# A nanobody against a Methanomicrobiales nucleotidyl transferase domain

A phenylalanine juts from a helix at the centre of this site, with hydrophobic neighbours beside it and acidic side chains around the edge. The target is a polymerase nucleotidyl transferase domain-containing protein from Methanomicrobiales, possibly just one domain of it. Every structure and outcome here comes from computation, not experiment.

Target: MIQLILDKGDEIKRICMKYKVKTLSLTGSGFSGTWDPLHSDIDLIIEFQSLSPEEHADCYFGMVEELESLLGYQVDLIEMSAISNPYLRESFLSSQESLYAIT

Starting nanobody: EVQLVESGGGLVQPGGSLRLSCTTSTSYFHLFVMGWYRQAPGKQRELVASISRRGTTDYADSMKGRFTISRDNARNTVFLEMNNLTTEDTAVYYCNAARRGKYQPPFNYWGQGTQVTVSS

Backbone model:
Amino acid sequence: MIQLILDKGDEIKRICMKYKVKTLSLTGSGFSGTWDPLHSDIDLIIEFQSLSPEEHADCYFGMVEELESLLGYQVDLIEMSAISNPYLRESFLSSQESLYAIT
Amino acid sequence: EVQLVESGGGLVQPGGSLRLSCTTSTSYFHLFVMGWYRQAPGKQRELVASISRRGTTDYADSMKGRFTISRDNARNTVFLEMNNLTTEDTAVYYCNAARRGKYQPPFNYWGQGTQVTVSS
Repeated sequence: MIQLILDKGDEIKRICMKYKVKTLSLTGSGFSGTWDPLHSDIDLIIEFQSLSPEEHADCYFGMVEELESLLGYQVDLIEMSAISNPYLRESFLSSQESLYAIT
Repeated sequence: EVQLVESGGGLVQPGGSLRLSCTTSTSYFHLFVMGWYRQAPGKQRELVASISRRGTTDYADSMKGRFTISRDNARNTVFLEMNNLTTEDTAVYYCNAARRGKYQPPFNYWGQGTQVTVSS
């Protein structure tokens, strides 16, 4: 899994720039339980730059489409602002590998 | 913004058939689970049928064998074929496009609805 991500690093960065991503991280929460090759999703923590609601939807789904095409797996984009459970938020924040940050 | 436009509703006699269509404005249609819901007067909106991104279908028990959901990703369109209609099928039918995240609230988009009336 992580080697696939590393091999695609430059393309991932280009996609993040295209869709106005501020940060993108790989989370191990989907892997720490059980990783099933038949049902595997790639879980990514994402923060977008400041976007209108229309821009946010376009960027969100554009990210999903291009990342799924690039990686060959279904992608779940996790926006921390949409998670209200404080224990789940802490779990994600403590278990992530940075892939992109806008400078 | 995702917009959903239903068509194909109308008046039909018991035993008749209708085909509903729902077209979406988004180029990301293939990323959604598509569904048909209905709401009769005084009742809550209920699932009629859904179809996954890969074409796996699910039907409410009362529609089993009479209704068929299908999708055409090239045309950004979902269909509901309704056969052997009864007066109990009279309702407003709504198109739904949904994407569920594992850990976050679902994206849900709804059409304005199309009236289906089954009457002698």

Numbering runs sequentially along each chain. The central phenylalanine is target F61, initially surrounded by binder Y28, L31 and F32 from CDR1 and R99 and F107 from CDR3. Each step changes the binder and is compared with the incumbent, the best design so far.

## The helix face and CDR3

Step 1. Which way does binding move with F32->P and Y109->F?

Prediction: downward. Binder F32 rests against target F61, while Y109 only grazes target A57 and F61. The variant finds no reliable pose. Proline removes an aromatic contact and constrains the backbone, a plausible cause, though the two changes cannot be separated.

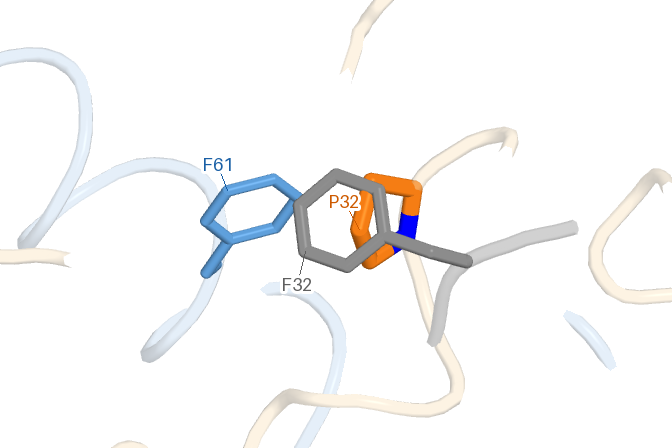
F32->P beside target F61, with the old side chain gray, the new one orange and target residues blue. Only one of the repeated predictions is pictured each time, with dashes for its possible hydrogen bonds; the discussion ignores those that don't recur across predictions.

Step 2. Do Y28->F, R99->L and Q104->R make this a weaker binder?

Prediction: no, a stronger one, and all three carry forward. Binder F28 keeps Y28's contact with target F61, though not with G62 or E65. L99 trades arginine's contacts, including a salt bridge to target E68, for packing on Y60 and F61. R104 replaces hydrogen bonds to target Y60 and the E79 backbone with packing on Y60 and a salt bridge to E79. Hydrophobic groups in the middle and charge at the edge seem a good match, but no single change can claim the gain.

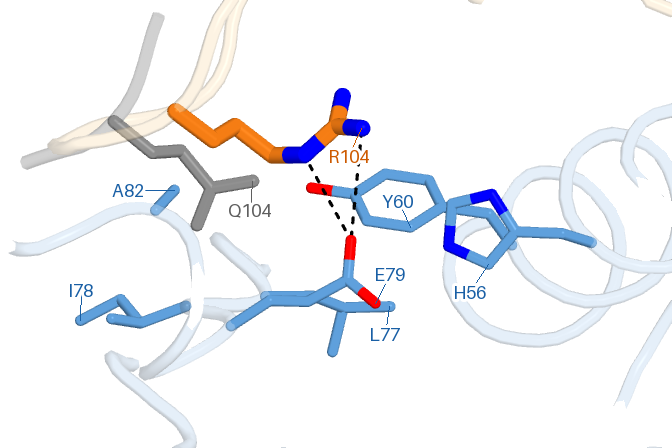
Q104->R near target Y60, E79 and A82.

Step 3. Does F107->G undermine what the incumbent does well?

Prediction: yes, severely. In CDR3, binder F107 lies across target H56, A57, Y60 and F61. Glycine leaves nothing to cover that patch and may loosen the loop; no convincing complex emerges.

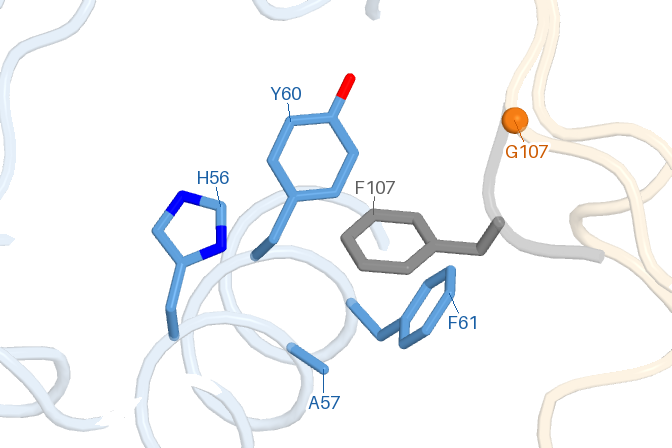
F107->G against target H56, A57, Y60 and F61.

## CDR1 and the acidic edge

Step 4. Do F28->W and R53->Q help or harm binding?

Prediction: they harm it greatly. Binder F28 touches target F61, and R53 in CDR2 pairs with target E68. The variant cannot be placed with confidence. Tryptophan may be too bulky, and neutral glutamine cannot form a salt bridge; either could be responsible.

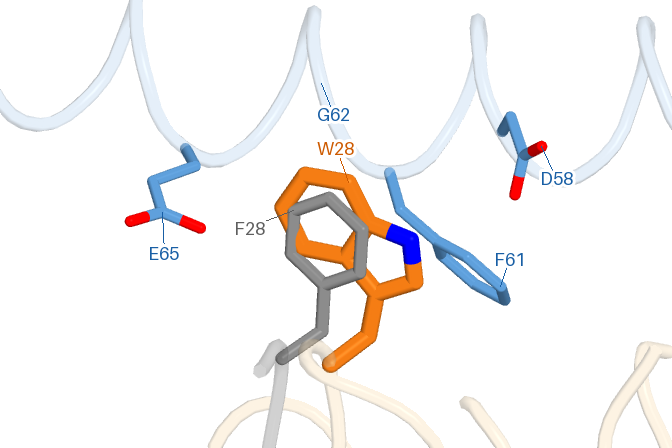
F28->W near target D58, F61, G62 and E65.

Step 5. Where does H30->Y take binding?

Prediction: sharply downward. Binder H30 hydrogen-bonds to target E65, and with tyrosine the pose becomes uncertain. Tyrosine can also donate a hydrogen bond, but its longer, rigid side chain probably puts the donor in the wrong place.

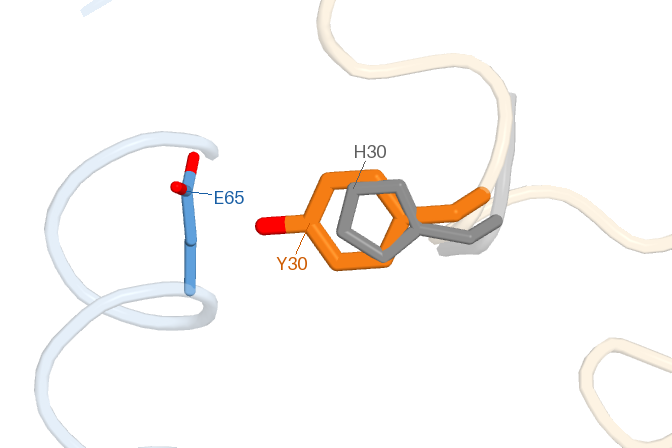
H30->Y beside target E65.

Step 6. Is the binder weaker with H30->R, L99->Y and Y103->K?

Prediction: no, about the same, so the incumbent stays. Binder R30 replaces histidine's hydrogen bond with salt bridges to target E65 and E68. Y99 covers target Y60 and F61 as leucine does. K103 keeps tyrosine's contacts with target I83 and L88 but loses I78 and F92. Better charge pairing may offset poorer hydrophobic packing.

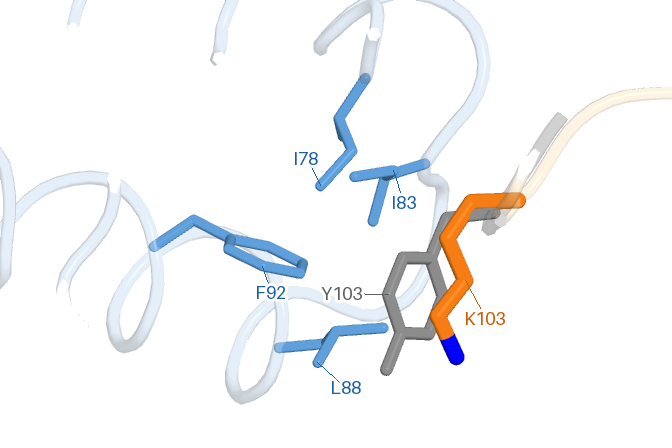
Y103->K among target I78, I83, L88 and F92.

## In and behind the aromatic contacts

Step 7. Does V33->T erode the incumbent's strengths?

Prediction: no, it builds on them substantially and is kept. Neither valine nor threonine at this CDR1 position touches the target steadily. Binder K102 gains contact with target I78, but that hardly explains so large an effect. The similarly shaped, more polar threonine may influence how the loops sit.

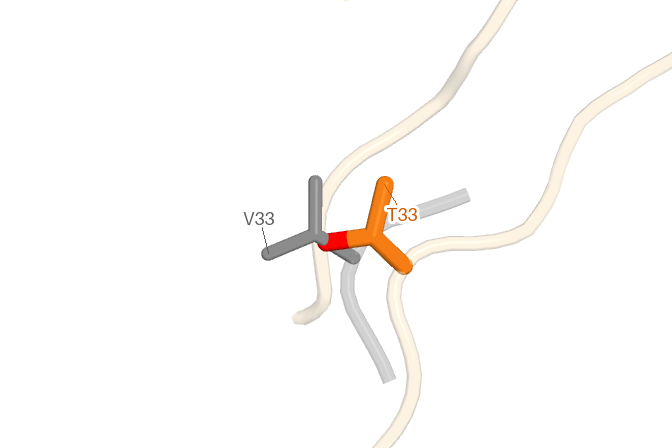
V33->T, with no target residue close enough to draw.

Step 8. Are F32->Y and Y109->D a help or a harm?

Prediction: a serious harm. Both original binder rings now lean on target F61, and the variant has no dependable pose. The added hydroxyl at 32 may fit badly, or aspartate at 109 may fail by replacing a ring with negative charge near an acidic surface.

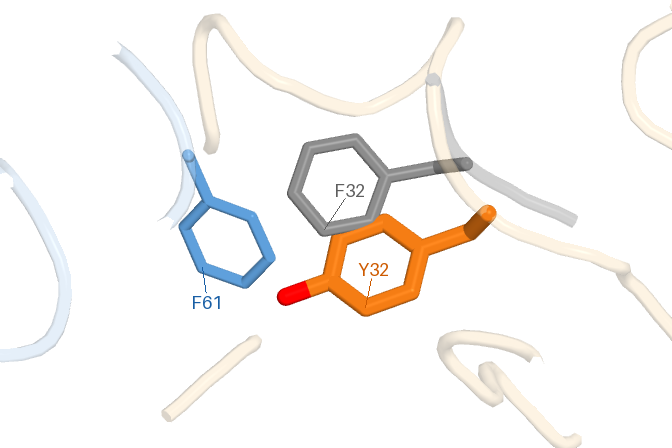
F32->Y beside target F61.

Step 9. In which direction do F28->Y and L99->R move binding?

Prediction: far downward. Both restore starting residues. Binder Y28 touches target F61, G62 and E65, just as F28 now does. R99 keeps target F61 but loses Y60 without regaining its old salt bridge, and binder F107 loses target A57. The contacts point toward position 99, though that remains an inference.

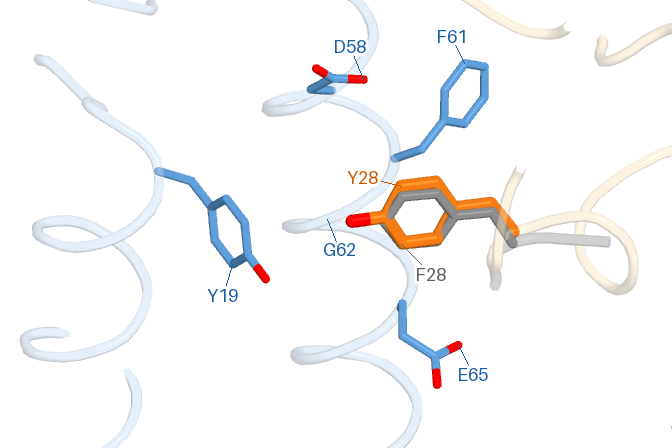
F28->Y near target D58, F61, G62 and E65.

Step 10. Does L31->W weaken the binder?

Prediction: yes, greatly. In CDR1, tryptophan keeps leucine's contacts with target F61, V64 and E65 and adds a hydrogen bond to E65, but the pose shifts. Binder E1 and T26 reach target D58, while the salt bridges from binder R53 to target E68 and binder K102 to target D43 break. The larger ring apparently gains locally by displacing the whole nanobody.

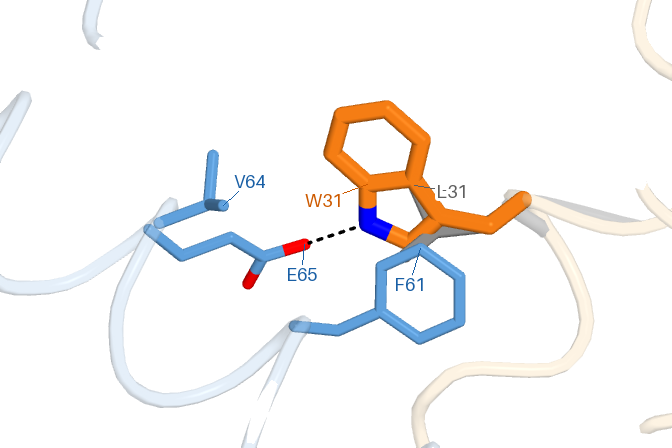
L31->W near target F61, V64 and E65, with the old binder laid onto the new pose.

Step 11. Do F28->W, F107->L and Y109->F undercut the incumbent?

Prediction: yes, badly. All three original binder residues contact target F61, and no trustworthy pose remains once they are replaced. Every replacement is hydrophobic, suggesting that shape or the tyrosine hydroxyl matters too.

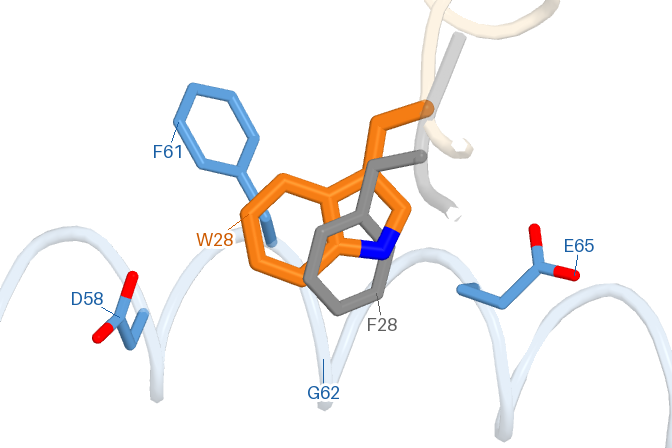
F28->W, shown with target D58, F61, G62 and E65.

Step 12. Does F107->L alone help or harm?

Prediction: it harms binding heavily. Again the complex is uncertain, so this change is enough to produce a loss like that in step 11. Branched leucine probably cannot reproduce the flat ring's coverage of target H56, A57, Y60 and F61.

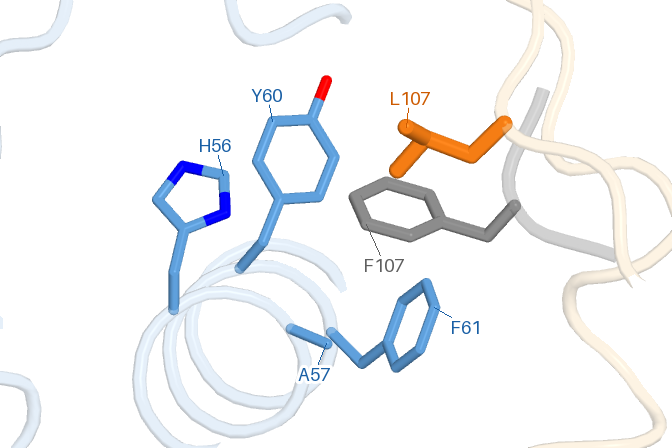
F107->L against target H56, A57, Y60 and F61.

Step 13. Which way do F28->T and R53->L send binding?

Prediction: steeply downward, with no settled pose. Threonine offers little surface where binder F28 meets target F61, G62 and E65, and leucine cannot pair with target E68. As in step 4, the two positions change together, so neither is individually to blame.

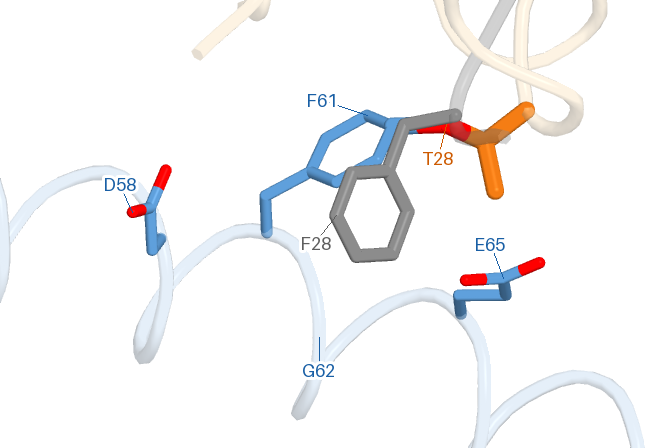
F28->T near target D58, F61, G62 and E65.

## CDR2 and the length of CDR3

Step 14. Do G55->D and A98->I leave a weaker binder?

Prediction: no, a stronger one, and both are kept. Binder position 55 in CDR2 and position 98 at the base of CDR3 make no lasting target contact before or after. Contacts do not explain the gain, although firmer loops are one possibility.

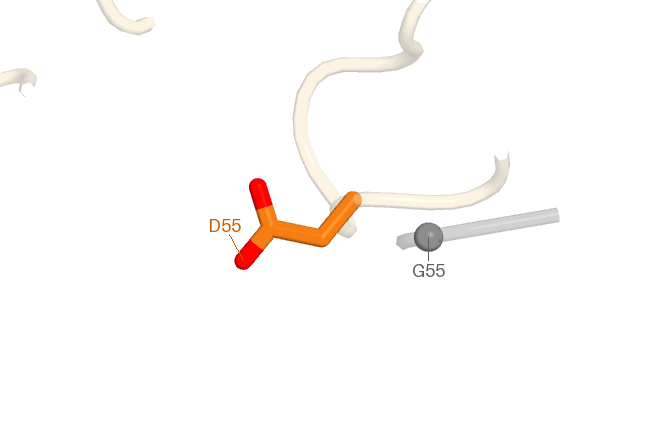
G55->D, with no target residue near enough to draw.

Step 15. Do G101->N and Y109->Q undermine the incumbent?

Prediction: yes, profoundly. Binder G101 only brushes target Y60, while Y109 sits against target F61. The variant has no credible placement. Asparagine may crowd or reshape the loop, and glutamine removes an aromatic contact.

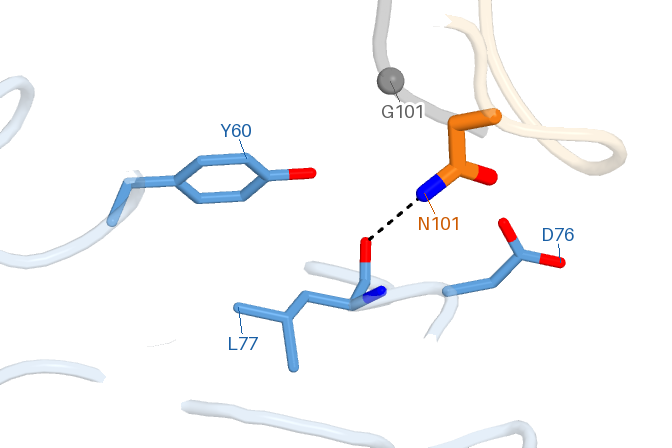
G101->N near target Y60, D76 and L77.

Step 16. Put plainly, does R104->F help or harm?

Prediction: it does great harm. Binder R104 lies along target Y60 and forms a salt bridge with target E79; with phenylalanine, the pose is in doubt. A ring could offer packing but no polar partner for E79, which the starting glutamine also engages, through the backbone.

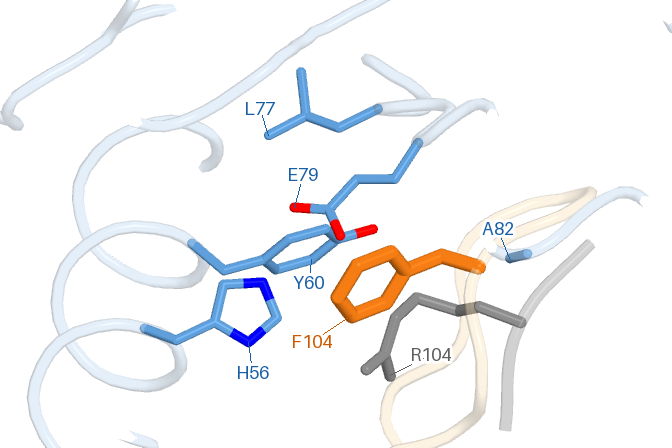
R104->F near target H56, Y60 and E79.

Step 17. How does binding move with F107->Q?

Prediction: far downward, without a reliable pose. Polar, flexible glutamine seems a poor substitute for the ring over target H56, A57, Y60 and F61. With glycine and leucine also faring badly, the likely need is a broad, flat side chain.

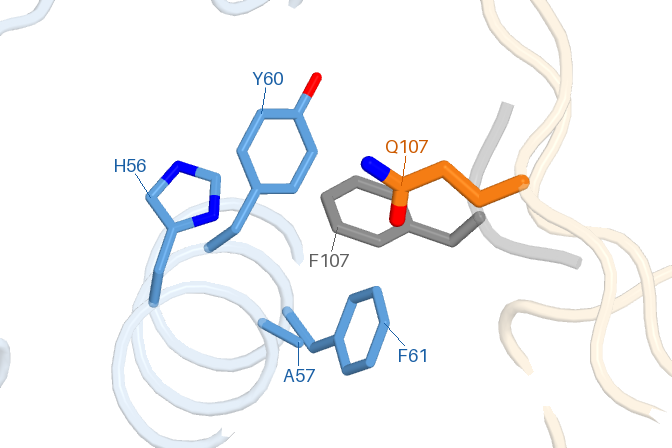
F107->Q near target H56, A57, Y60 and F61, with the variant laid onto the earlier design's pose.

## What this target wants

The best design comes from step 14 and carries Y28->F, V33->T, G55->D, A98->I, R99->L and Q104->R. It is predicted to bind far better than the start, with a confidently modelled interface.

Final nanobody: EVQLVESGGGLVQPGGSLRLSCTTSTSFFHLFTMGWYRQAPGKQRELVASISRRDTTDYADSMKGRFTISRDNARNTVFLEMNNLTTEDTAVYYCNAILRGKYRPPFNYWGQGTQVTVSS

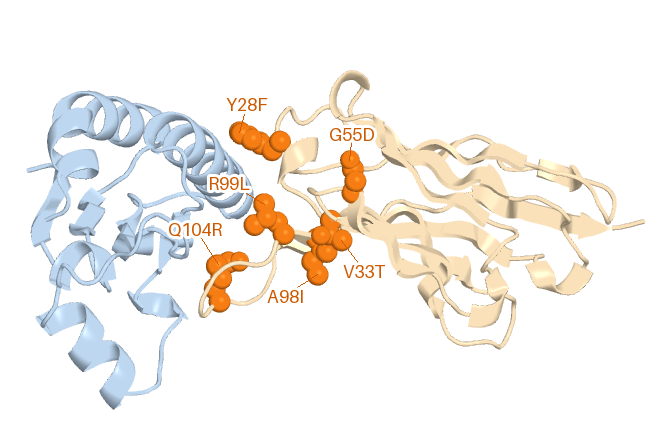
The final complex, with the target pale blue, the binder pale orange and side chains that differ from the start as orange spheres.

The predictions favor a closely fitted hydrophobic cluster around target F61, made of binder F28, L31, F32, L99, F107 and Y109. The evidence is clearest for phenylalanine at 107 and for leucine over tryptophan at 31; the other positions change only in combination. Binder Y103 covers a second hydrophobic patch at target I78, I83, L88 and F92, although a variant with lysine there keeps pace.

Around the edge, they favor positive charges and hydrogen-bond donors facing the target's acids: binder H30 at E65, R53 at E68, K102 at D43 and D76, and R104 at E79. Behind the interface, they favor binder T33 and the D55 and I98 pair, for reasons the contacts leave open. They argue against removing the ring at 107, enlarging 31 to tryptophan, or putting tyrosine at 30 or phenylalanine at 104.